# Substitutions in a nanobody against a bacterial plasmid maintenance system killer protein

A binder at this site on the bacterial plasmid maintenance system killer protein faces a mixed chemical problem. Hydrophobic side chains lie on helices beside acidic and basic ones, and the neighboring N-terminal segment offers both nonpolar surface and polar backbone. The binder has to cover the greasy parts without burying charges or hydrogen-bonding groups that have no partner.

Target sequence: MIVSFRHKGLAKLFASGSSPKVAPALHNRCLRILDALDAASAPGGMNFPGFDFHALNGFNPTRYTVHVNGPWCITFEFEGENAARVDLEQYH

Starting nanobody sequence: QLQLVESGGGLVQAGGSMRLSCAASGSVENKVFGWHRQAPGKQRELVAAIFATGTLEDDSVKGRFTISRDNTKNTVYLQMNSLKVEDTAVYYCARRYRSLDFSLYWGQGTQVTVSS

Predicted complex (target, then binder):
């Protein structure tokens, strides 16, 4: 279950299905990823074909990433069974 | 099947206060809920949302409206203060349904009318 967001535009998207701070082309993909994340009870529950799910090096606690589209990724941490500090970031 | 029932709407003078209630048929704890409104001739818009650890308010109501919940009563609230004529709308409680079309569960709505 998602318990917190770093990105307010992503939080609005998750709550309402739209957000002026997230490009419209990303909305459906972000919503699909966020729904999967809210249903997950562990990071491994995000390991779907096409998500490119993996851990990022150098973070404590561990941060994970899932690919959205182009340079965009959704990143997050887990606190027990809960996803936390969910963000929308550009890949460099 | 989640059911949402709004109540507490009515007529209020500008500058007044009102609290809307959204009774849910299931738990509201740690779940995401939103209050939306639709003024005549306008699109429905998110006014406030509540998350597990925080809230979000639209800029048009920031500082005037507060979303909250009571887990023991399975109820989500919208406290509306310093009401303006522009706040006149039908107010809907909503929760996003996990589906391929990203649809929301909606209540039936409650009318809020702010008179000058």
């Amino acid at each position: 279950m998602i318990v917190s967001f770093r990105h307010k535009g992503l939080a609005k998207l998750f709550a309402s299905g739209s957000s002026p701070k997230v490009a419209p082309a990303l909305h459906n993909r972000c919503l699909r990823i966020l729904d999967a994340l809210d249903a997950a009870s562990a990071p491994g529950g995000m390991n779907f074909p096409g998500f490119d799910f993996h851990a990022l090096n150098g973070f404590n606690p561990t941060r994970y990433t899932v690919h959205v589209n182009g340079p965009w990724c959704i990143t997050f941490e887990f606190e027990g069974e809960n996803a936390a500090r969910v963000d929308l970031e550009q890949y460099h | 099947q989640l059911q949402l029932v709004e109540s507490g709407g009515g007529l209020v003078q500008a500058g007044g206060s009102m609290r809307l209630s959204c009774a849910a048929s299931g738990s509201v704890e740690n779940k995401v809920f939103g209050w939306h409104r639709q003024a005549p001739g306008k699109q429905r818009e998110l006014v406030a949302a509540i998350f597990a650890t925080g809230t979000l308010e639209d800029d048009s109501v920031k500082g005037r409206f507060t979303i909250s919940r009571d887990n023991t009563k399975n109820t989500v609230y919208l406290q509306m203060n310093s009401l303006k004529v522009e706040d006149t709308a039908v107010y809907y409680c909503a929760r996003r349904y996990r589906s391929l079309d990203f649809s929301l569960y909606w209540g039936q709505g409650t009318q809020v009318t702010v008179s000058s």

All structures and effects on binding described here are computed estimates, and none was measured.

In the starting model, binder N30 and V32 in CDR1 touched target M1 and target F14 and A15, respectively. CDR2 lay along the target's N-terminal segment and the helix after it, which also met binder framework residues H36 and L46. CDR3 reached the helix carrying target L31, D35 and D38. Each design below was built on, and compared with, the best one up to that point, called the working design. Substitutions always refer to the binder, and numbering is sequential along each chain rather than following an antibody scheme.

1. F51Q+R98F was predicted to be strongly unfavorable for binding. Binder F51 had rested against target F5, A11 and A15, while R98 in CDR3 had formed a salt bridge and a backbone hydrogen bond with target D38. The variant could not be placed reliably on the target. Putting a polar amide on a hydrophobic patch and removing a charge pair were both plausible costs, but their shares could not be separated. The starting nanobody remained the working design.

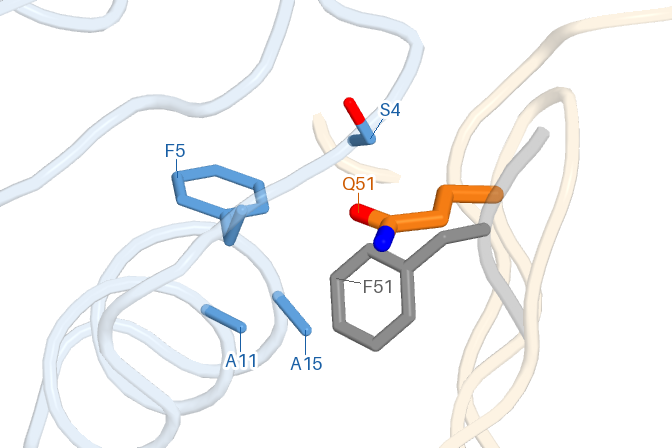
F51Q is shown with target S4, F5, A11 and A15, with the old side chain in gray, the new one in orange and target residues in blue. Only one of the repeated predictions is pictured each time, with dashes for its possible hydrogen bonds; the text counts only contacts that most of the models share.

2. In silico, the affinity of the F51Y+R98Y variant improved over the working design. Binder Y51 kept an aromatic ring against target F5 and met V3 and F14 in place of A11 and A15. Binder Y98 lay against target D35 and D38, hydrogen bonding to D38 where arginine had made a salt bridge. Tyrosine's combination of ring and hydroxyl may suit such mixed surfaces, enough to offset the contacts lost between binder T53 and target V3. Both substitutions were carried forward.

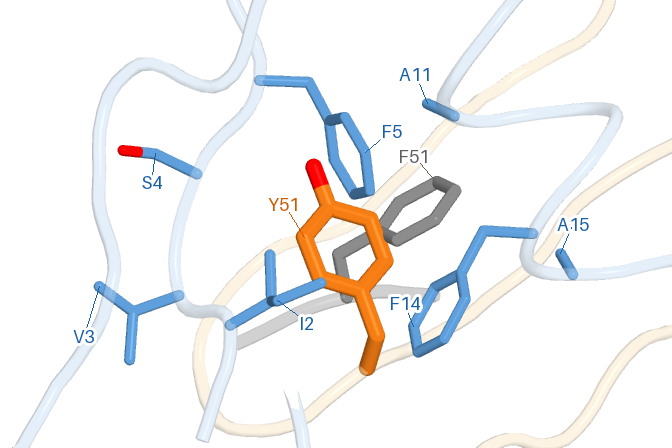
F51Y is shown among target V3, F5, A11, F14 and A15.

3. Per the model, F102Y+L104H probably lowered affinity sharply. In CDR3, F102 had covered target N28, L31 and R32. Y102 still packed against L31 and hydrogen bonded to the N28 backbone, but left R32. Binder H104 touched target S16, as leucine had. These modest shifts do not fully explain so large a drop, although the cost of shielding more polar side chains from water may have contributed. Neither substitution was kept.

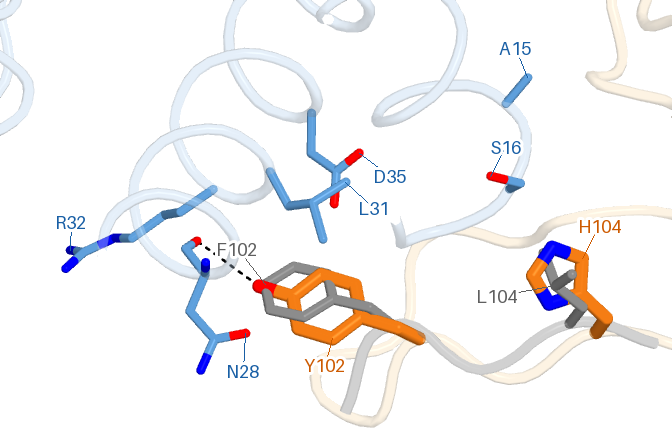
F102Y+L104H is shown with target S16, N28, L31 and R32.

4. Owing to L56S, the modelled complex weakened. Leucine at this CDR2 position had leaned on target A11 and K12, whereas the short serine only grazed A11. Lysine has a long hydrocarbon stem, so a nonpolar neighbor can suit it despite its charge, and losing that packing was a likely cause. Contacts also shifted in CDR3, where F102 traded target N28 and R32 for S16 and G17. The working design retained L56.

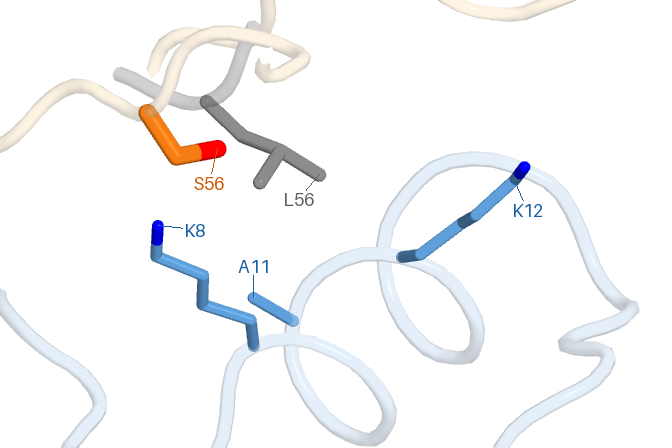
L56S is shown beside target K8, A11 and K12.

5. With T53I+G54E present, the binder's hold on the target was predicted to tighten. Both original CDR2 residues had only brushed target V3. Now I53 packed against that valine, and E54 lay against target S4 and hydrogen bonded to the backbone of target F5. Binder Y51 left target V3, gaining contact with A11 and A15 and a hydrogen bond to the A11 backbone, while binder L56 lost target A11 and K12. Closer engagement of the N-terminal segment probably underlay the gain. The pair entered the working design.

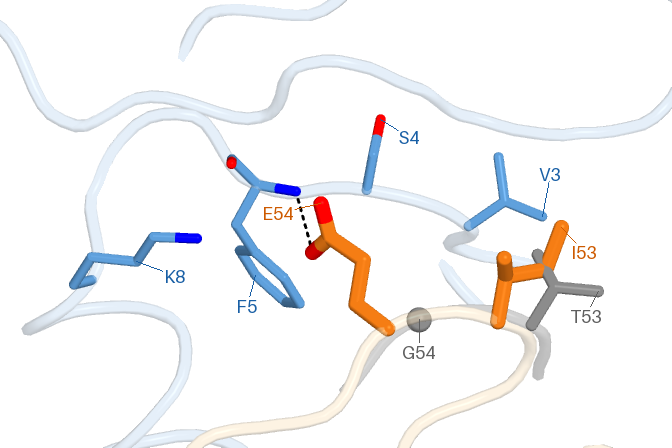
T53I+G54E is shown along target V3, S4, F5 and K8.

6. E54I+L104T was computed to be highly unfavorable. Binder E54 had engaged target S4 and F5, and binder L104 had touched target S16, but the variant gave no dependable bound structure for comparison. An isoleucine side chain cannot hydrogen bond, and threonine offers less nonpolar surface than leucine, so either substitution could have been responsible. Both were dropped.

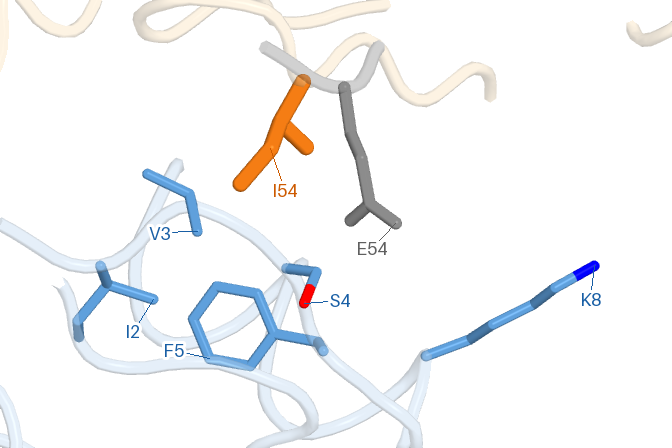
E54I is shown with target I2, V3, S4, F5 and K8.

7. The computed affinity of the E54G variant fell far below that of the working design. Glycine made no lasting contact with the target, giving up the packing on target S4 and the hydrogen bond to the F5 backbone. Because binder I53 was still present, this single reversion indicated that glutamate mattered in its own right. Glycine's flexibility may also have loosened the loop. E54 stayed.

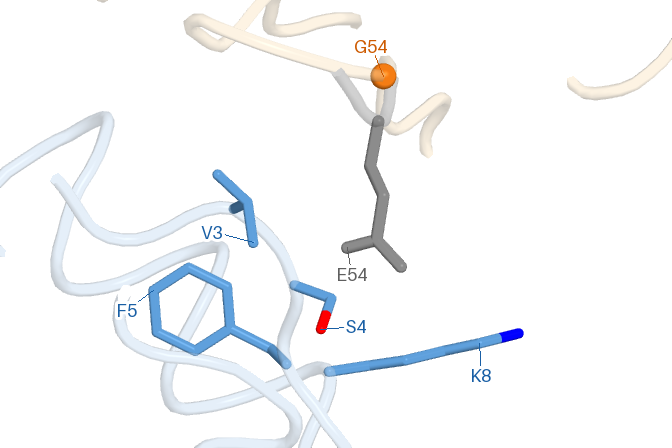
E54G is shown next to target V3, S4, F5 and K8.

8. According to the model, D101G probably boosted affinity for the target. Neither aspartate nor glycine at this CDR3 position made steady contact with the target, so the effect appeared indirect. Binder Y98 gained packing against target L31 and R32, while binder F102 left target N28 and R32 and picked up A15. Glycine may have let the loop seat its aromatic residues better, or removing a negative charge may have eased the approach to target D35 and D38. G101 became part of the working design.

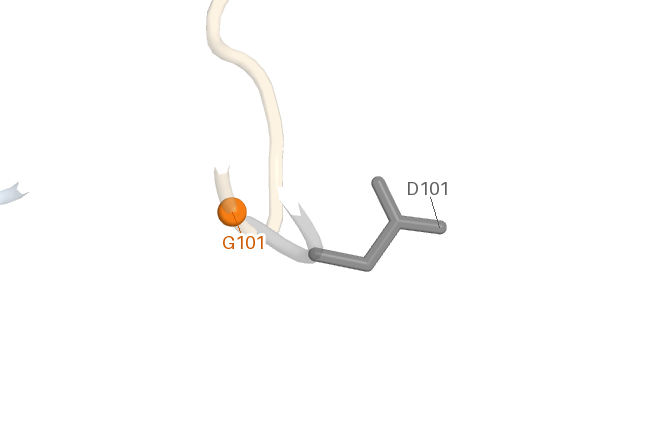
D101G is shown with no target residue close enough to be drawn.

9. With E54G+Y98R, the predicted complex weakened greatly. Binder G54 again lacked glutamate's contacts with target S4 and F5. Binder R98 formed a salt bridge with target D38 but gave up tyrosine's packing on L31, R32 and D35. A new hydrogen bond between the backbones of binder I53 and target V3 did not rescue the design. Since E54G alone had been very costly, this pair said little about arginine itself. The working design was unchanged.

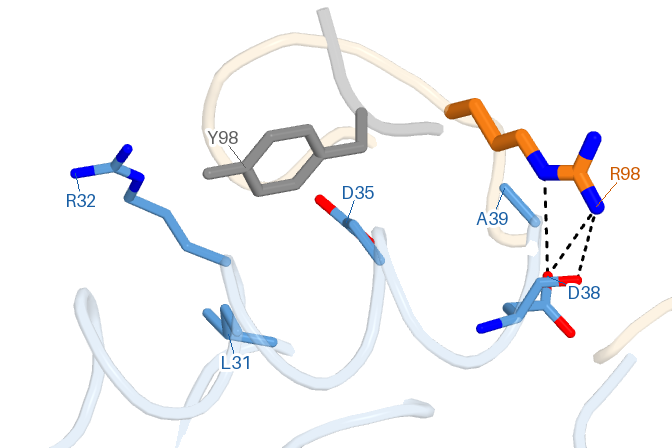
Y98R is shown with target L31, R32, D35, D38 and A39.

10. With Y98R alone, the binder's hold was expected to loosen. Arginine kept contact with target D35 but not with L31 or R32, and here it made no salt bridge. Binder L104 also lost target S16. Although nearby aspartates make a positive charge look attractive, this comparison suggested that a ring spread across the helix was worth more in this loop. Y98 was retained.

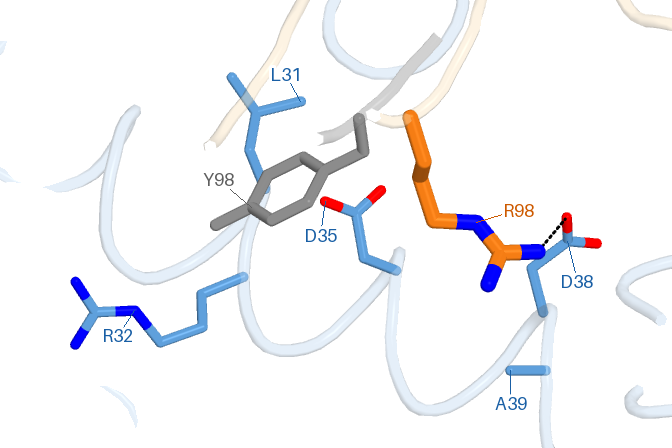
Y98R is shown facing target L31, R32, D35, D38 and A39.

11. N30V+F102I was very unfavorable in the prediction. Binder N30 had touched target M1, and binder F102 had spanned target A15, S16, G17 and L31. No trustworthy arrangement of the complex emerged. Isoleucine is hydrophobic, but its branched shape may not replace a flat ring over so wide a patch. The CDR1 substitution could also have contributed, and neither was adopted.

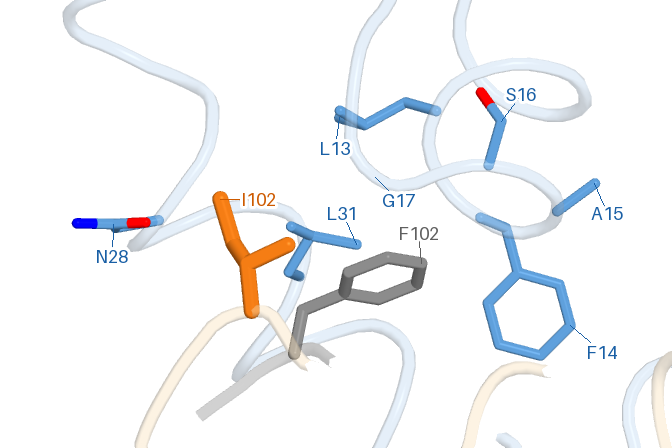
F102I is shown near target A15, S16, G17 and L31.

12. In silico, the affinity of the V32M+F102Q variant declined steeply relative to the working design. Binder V32 had fitted against target F14 and A15, adjoining the patch under binder F102. The variant's position on the target was too uncertain to assign contacts. A longer methionine might have crowded the first site, and glutamine might have covered the second poorly. The pair was set aside.

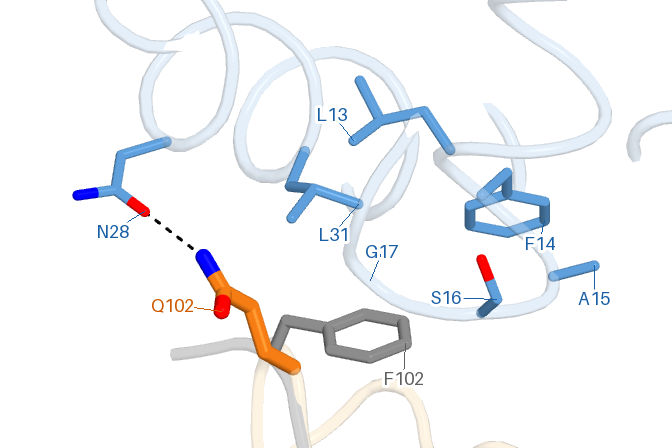
F102Q is shown with target F14, A15, S16, G17 and L31.

13. Per the model, N30M+F102Q probably reduced affinity by a wide margin. Binder M30 touched target M1 as asparagine had, but Q102 held none of phenylalanine's contacts with target A15, S16, G17 and L31. Elsewhere, binder Y51 lost its packing on target F14, and binder E54 its packing on target S4. The contacts pointed toward the missing ring, although an effect of N30M could not be excluded. The working design kept N30 and F102.

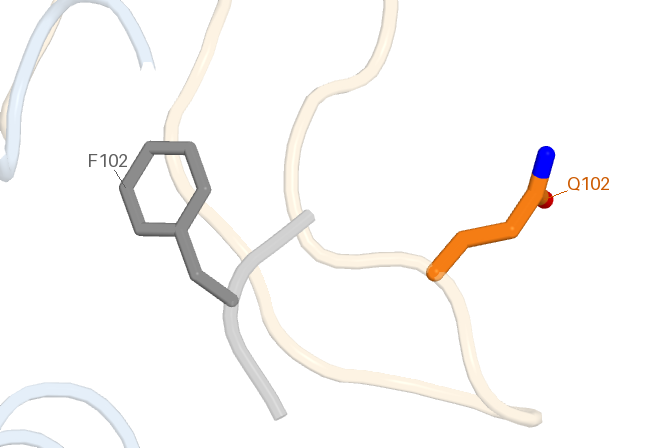
F102Q is shown with the old binder laid onto the new pose and no target residue near enough to be drawn.

14. As a result of A52I+E54M, the modelled complex became much weaker. Binder I52 touched target M1, as alanine had. Binder M54 spread over target V3, S4 and F5 but lacked the hydrogen bond to the F5 backbone. Binder Y51 lost target F5 and its bond to the A11 backbone, and engaged D38 instead. The added nonpolar bulk seemed to have rearranged CDR2 at the expense of its backbone hydrogen bonds. Neither substitution went forward.

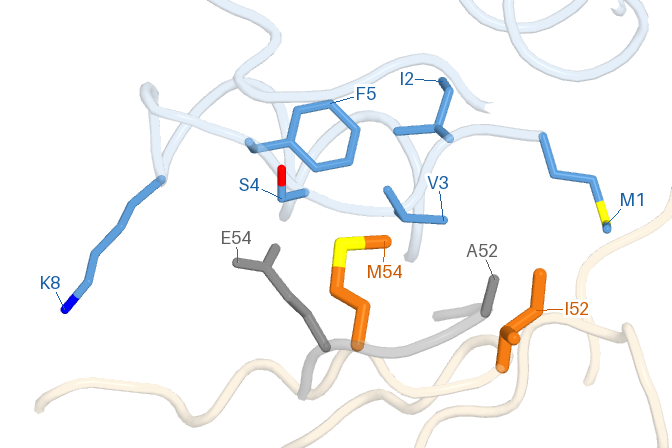
A52I+E54M is shown along target M1, V3, S4 and F5.

15. With V32W+R96L in place, the binder's hold was predicted to loosen severely. R96 in CDR3 had linked two target helices, packing on F14 and hydrogen bonding to its backbone while forming a salt bridge with D35. The model found no convincing placement for the variant. Leucine's side chain can make neither polar interaction, and tryptophan may have been too large for valine's place against target F14 and A15. Both substitutions were discarded.

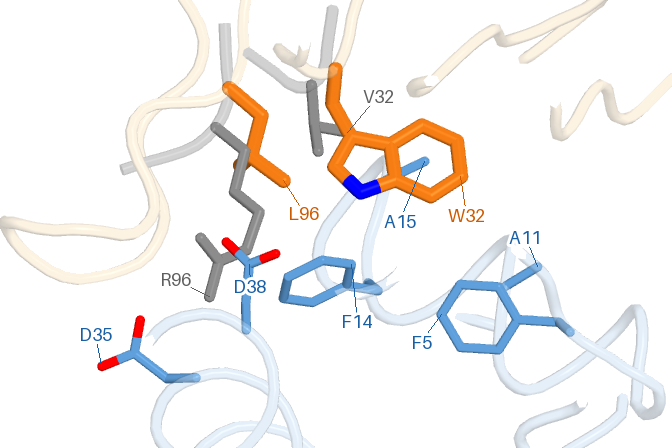
V32W+R96L is shown with target F14, A15, D35 and D38.

16. The predicted effect of F102R+L104I on binding was strongly unfavorable. The original CDR3 residues had both touched target S16, with F102 extending to target L31, and the new contacts could not be established with confidence. Arginine would bring a charge to a largely uncharged patch near target R32, while isoleucine branches closer to the backbone than leucine. Either might have disturbed the fit, and the working design stood.

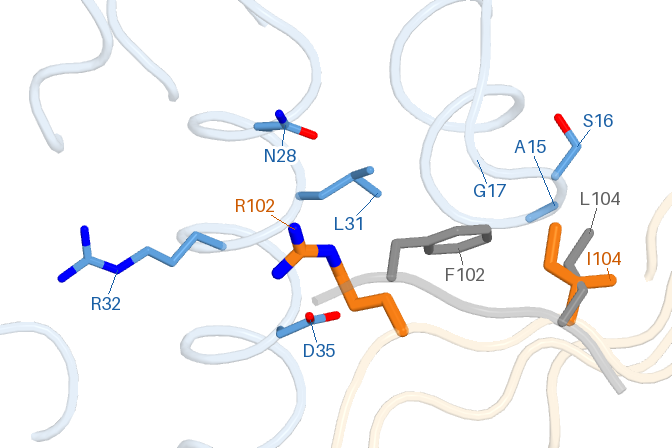
F102R+L104I is shown around target A15, S16, G17, L31 and R32.

17. The modelled affinity of the D58Y+R96H variant dropped far below that of the working design. Binder D58 in CDR2 had by now only skimmed target K12, whereas binder R96 had bonded to target F14 and D35. The variant yielded no reliable complex. Histidine is shorter than arginine and mostly neutral, making it the likelier cause, although the bulkier Y58 was not tested alone. Neither substitution was kept.

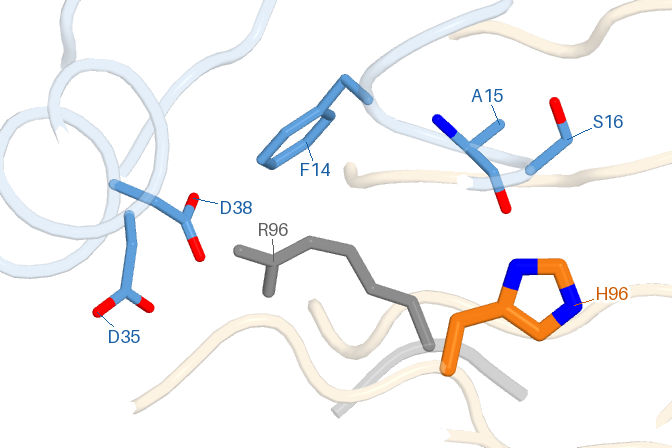
R96H is shown with target F14, A15, S16, D35 and D38.

The best design overall was design 8, which carried F51Y+T53I+G54E+R98Y+D101G. It was predicted to bind far better than the starting nanobody, and its interface was modelled with confidence.

Final nanobody sequence: QLQLVESGGGLVQAGGSMRLSCAASGSVENKVFGWHRQAPGKQRELVAAIYAIETLEDDSVKGRFTISRDNTKNTVYLQMNSLKVEDTAVYYCARRYYSLGFSLYWGQGTQVTVSS

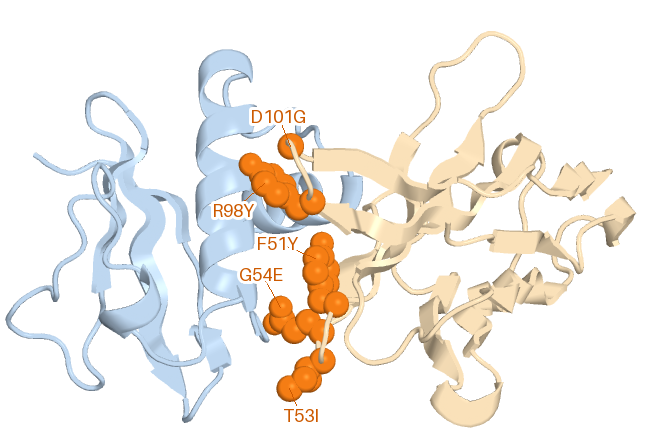
The whole final complex is shown with the target in pale blue, the binder in pale orange and the side chains that differ from the start as orange spheres.

Along the target's N-terminal segment and first helix, the predictions favor close packing combined with hydrogen bonds to backbone. Binder E54, bonded to target F5, has direct support from a single substitution. Aromatic Y51 covers target F5, A11, F14 and A15 and bonds to the A11 backbone, and aliphatic I53 meets target V3, although neither was tested alone. At binder position 56, leucine was preferred to serine, and it rests against target K8 in the final model.

In CDR3, the predictions favor arginine at 96 to bridge target F14 and D35, tyrosine at 98 across target L31, R32 and D35, and glycine rather than aspartate at 101. They also support keeping phenylalanine at 102 over target A15, S16, G17 and L31, with binder L104 against target S16 and the compact V32 of CDR1 against target F14 and A15. The evidence for binder positions 32, 96, 102 and 104 comes only from paired substitutions, so it is less certain.

The changes to avoid, on these predictions, are replacing binder E54 with glycine or a nonpolar residue, shortening L56 to serine, enlarging V32, and giving up R96, F102 or L104. Charge matching alone is a poor guide here, since even beside the target's aspartates the predictions favor tyrosine over arginine at binder position 98.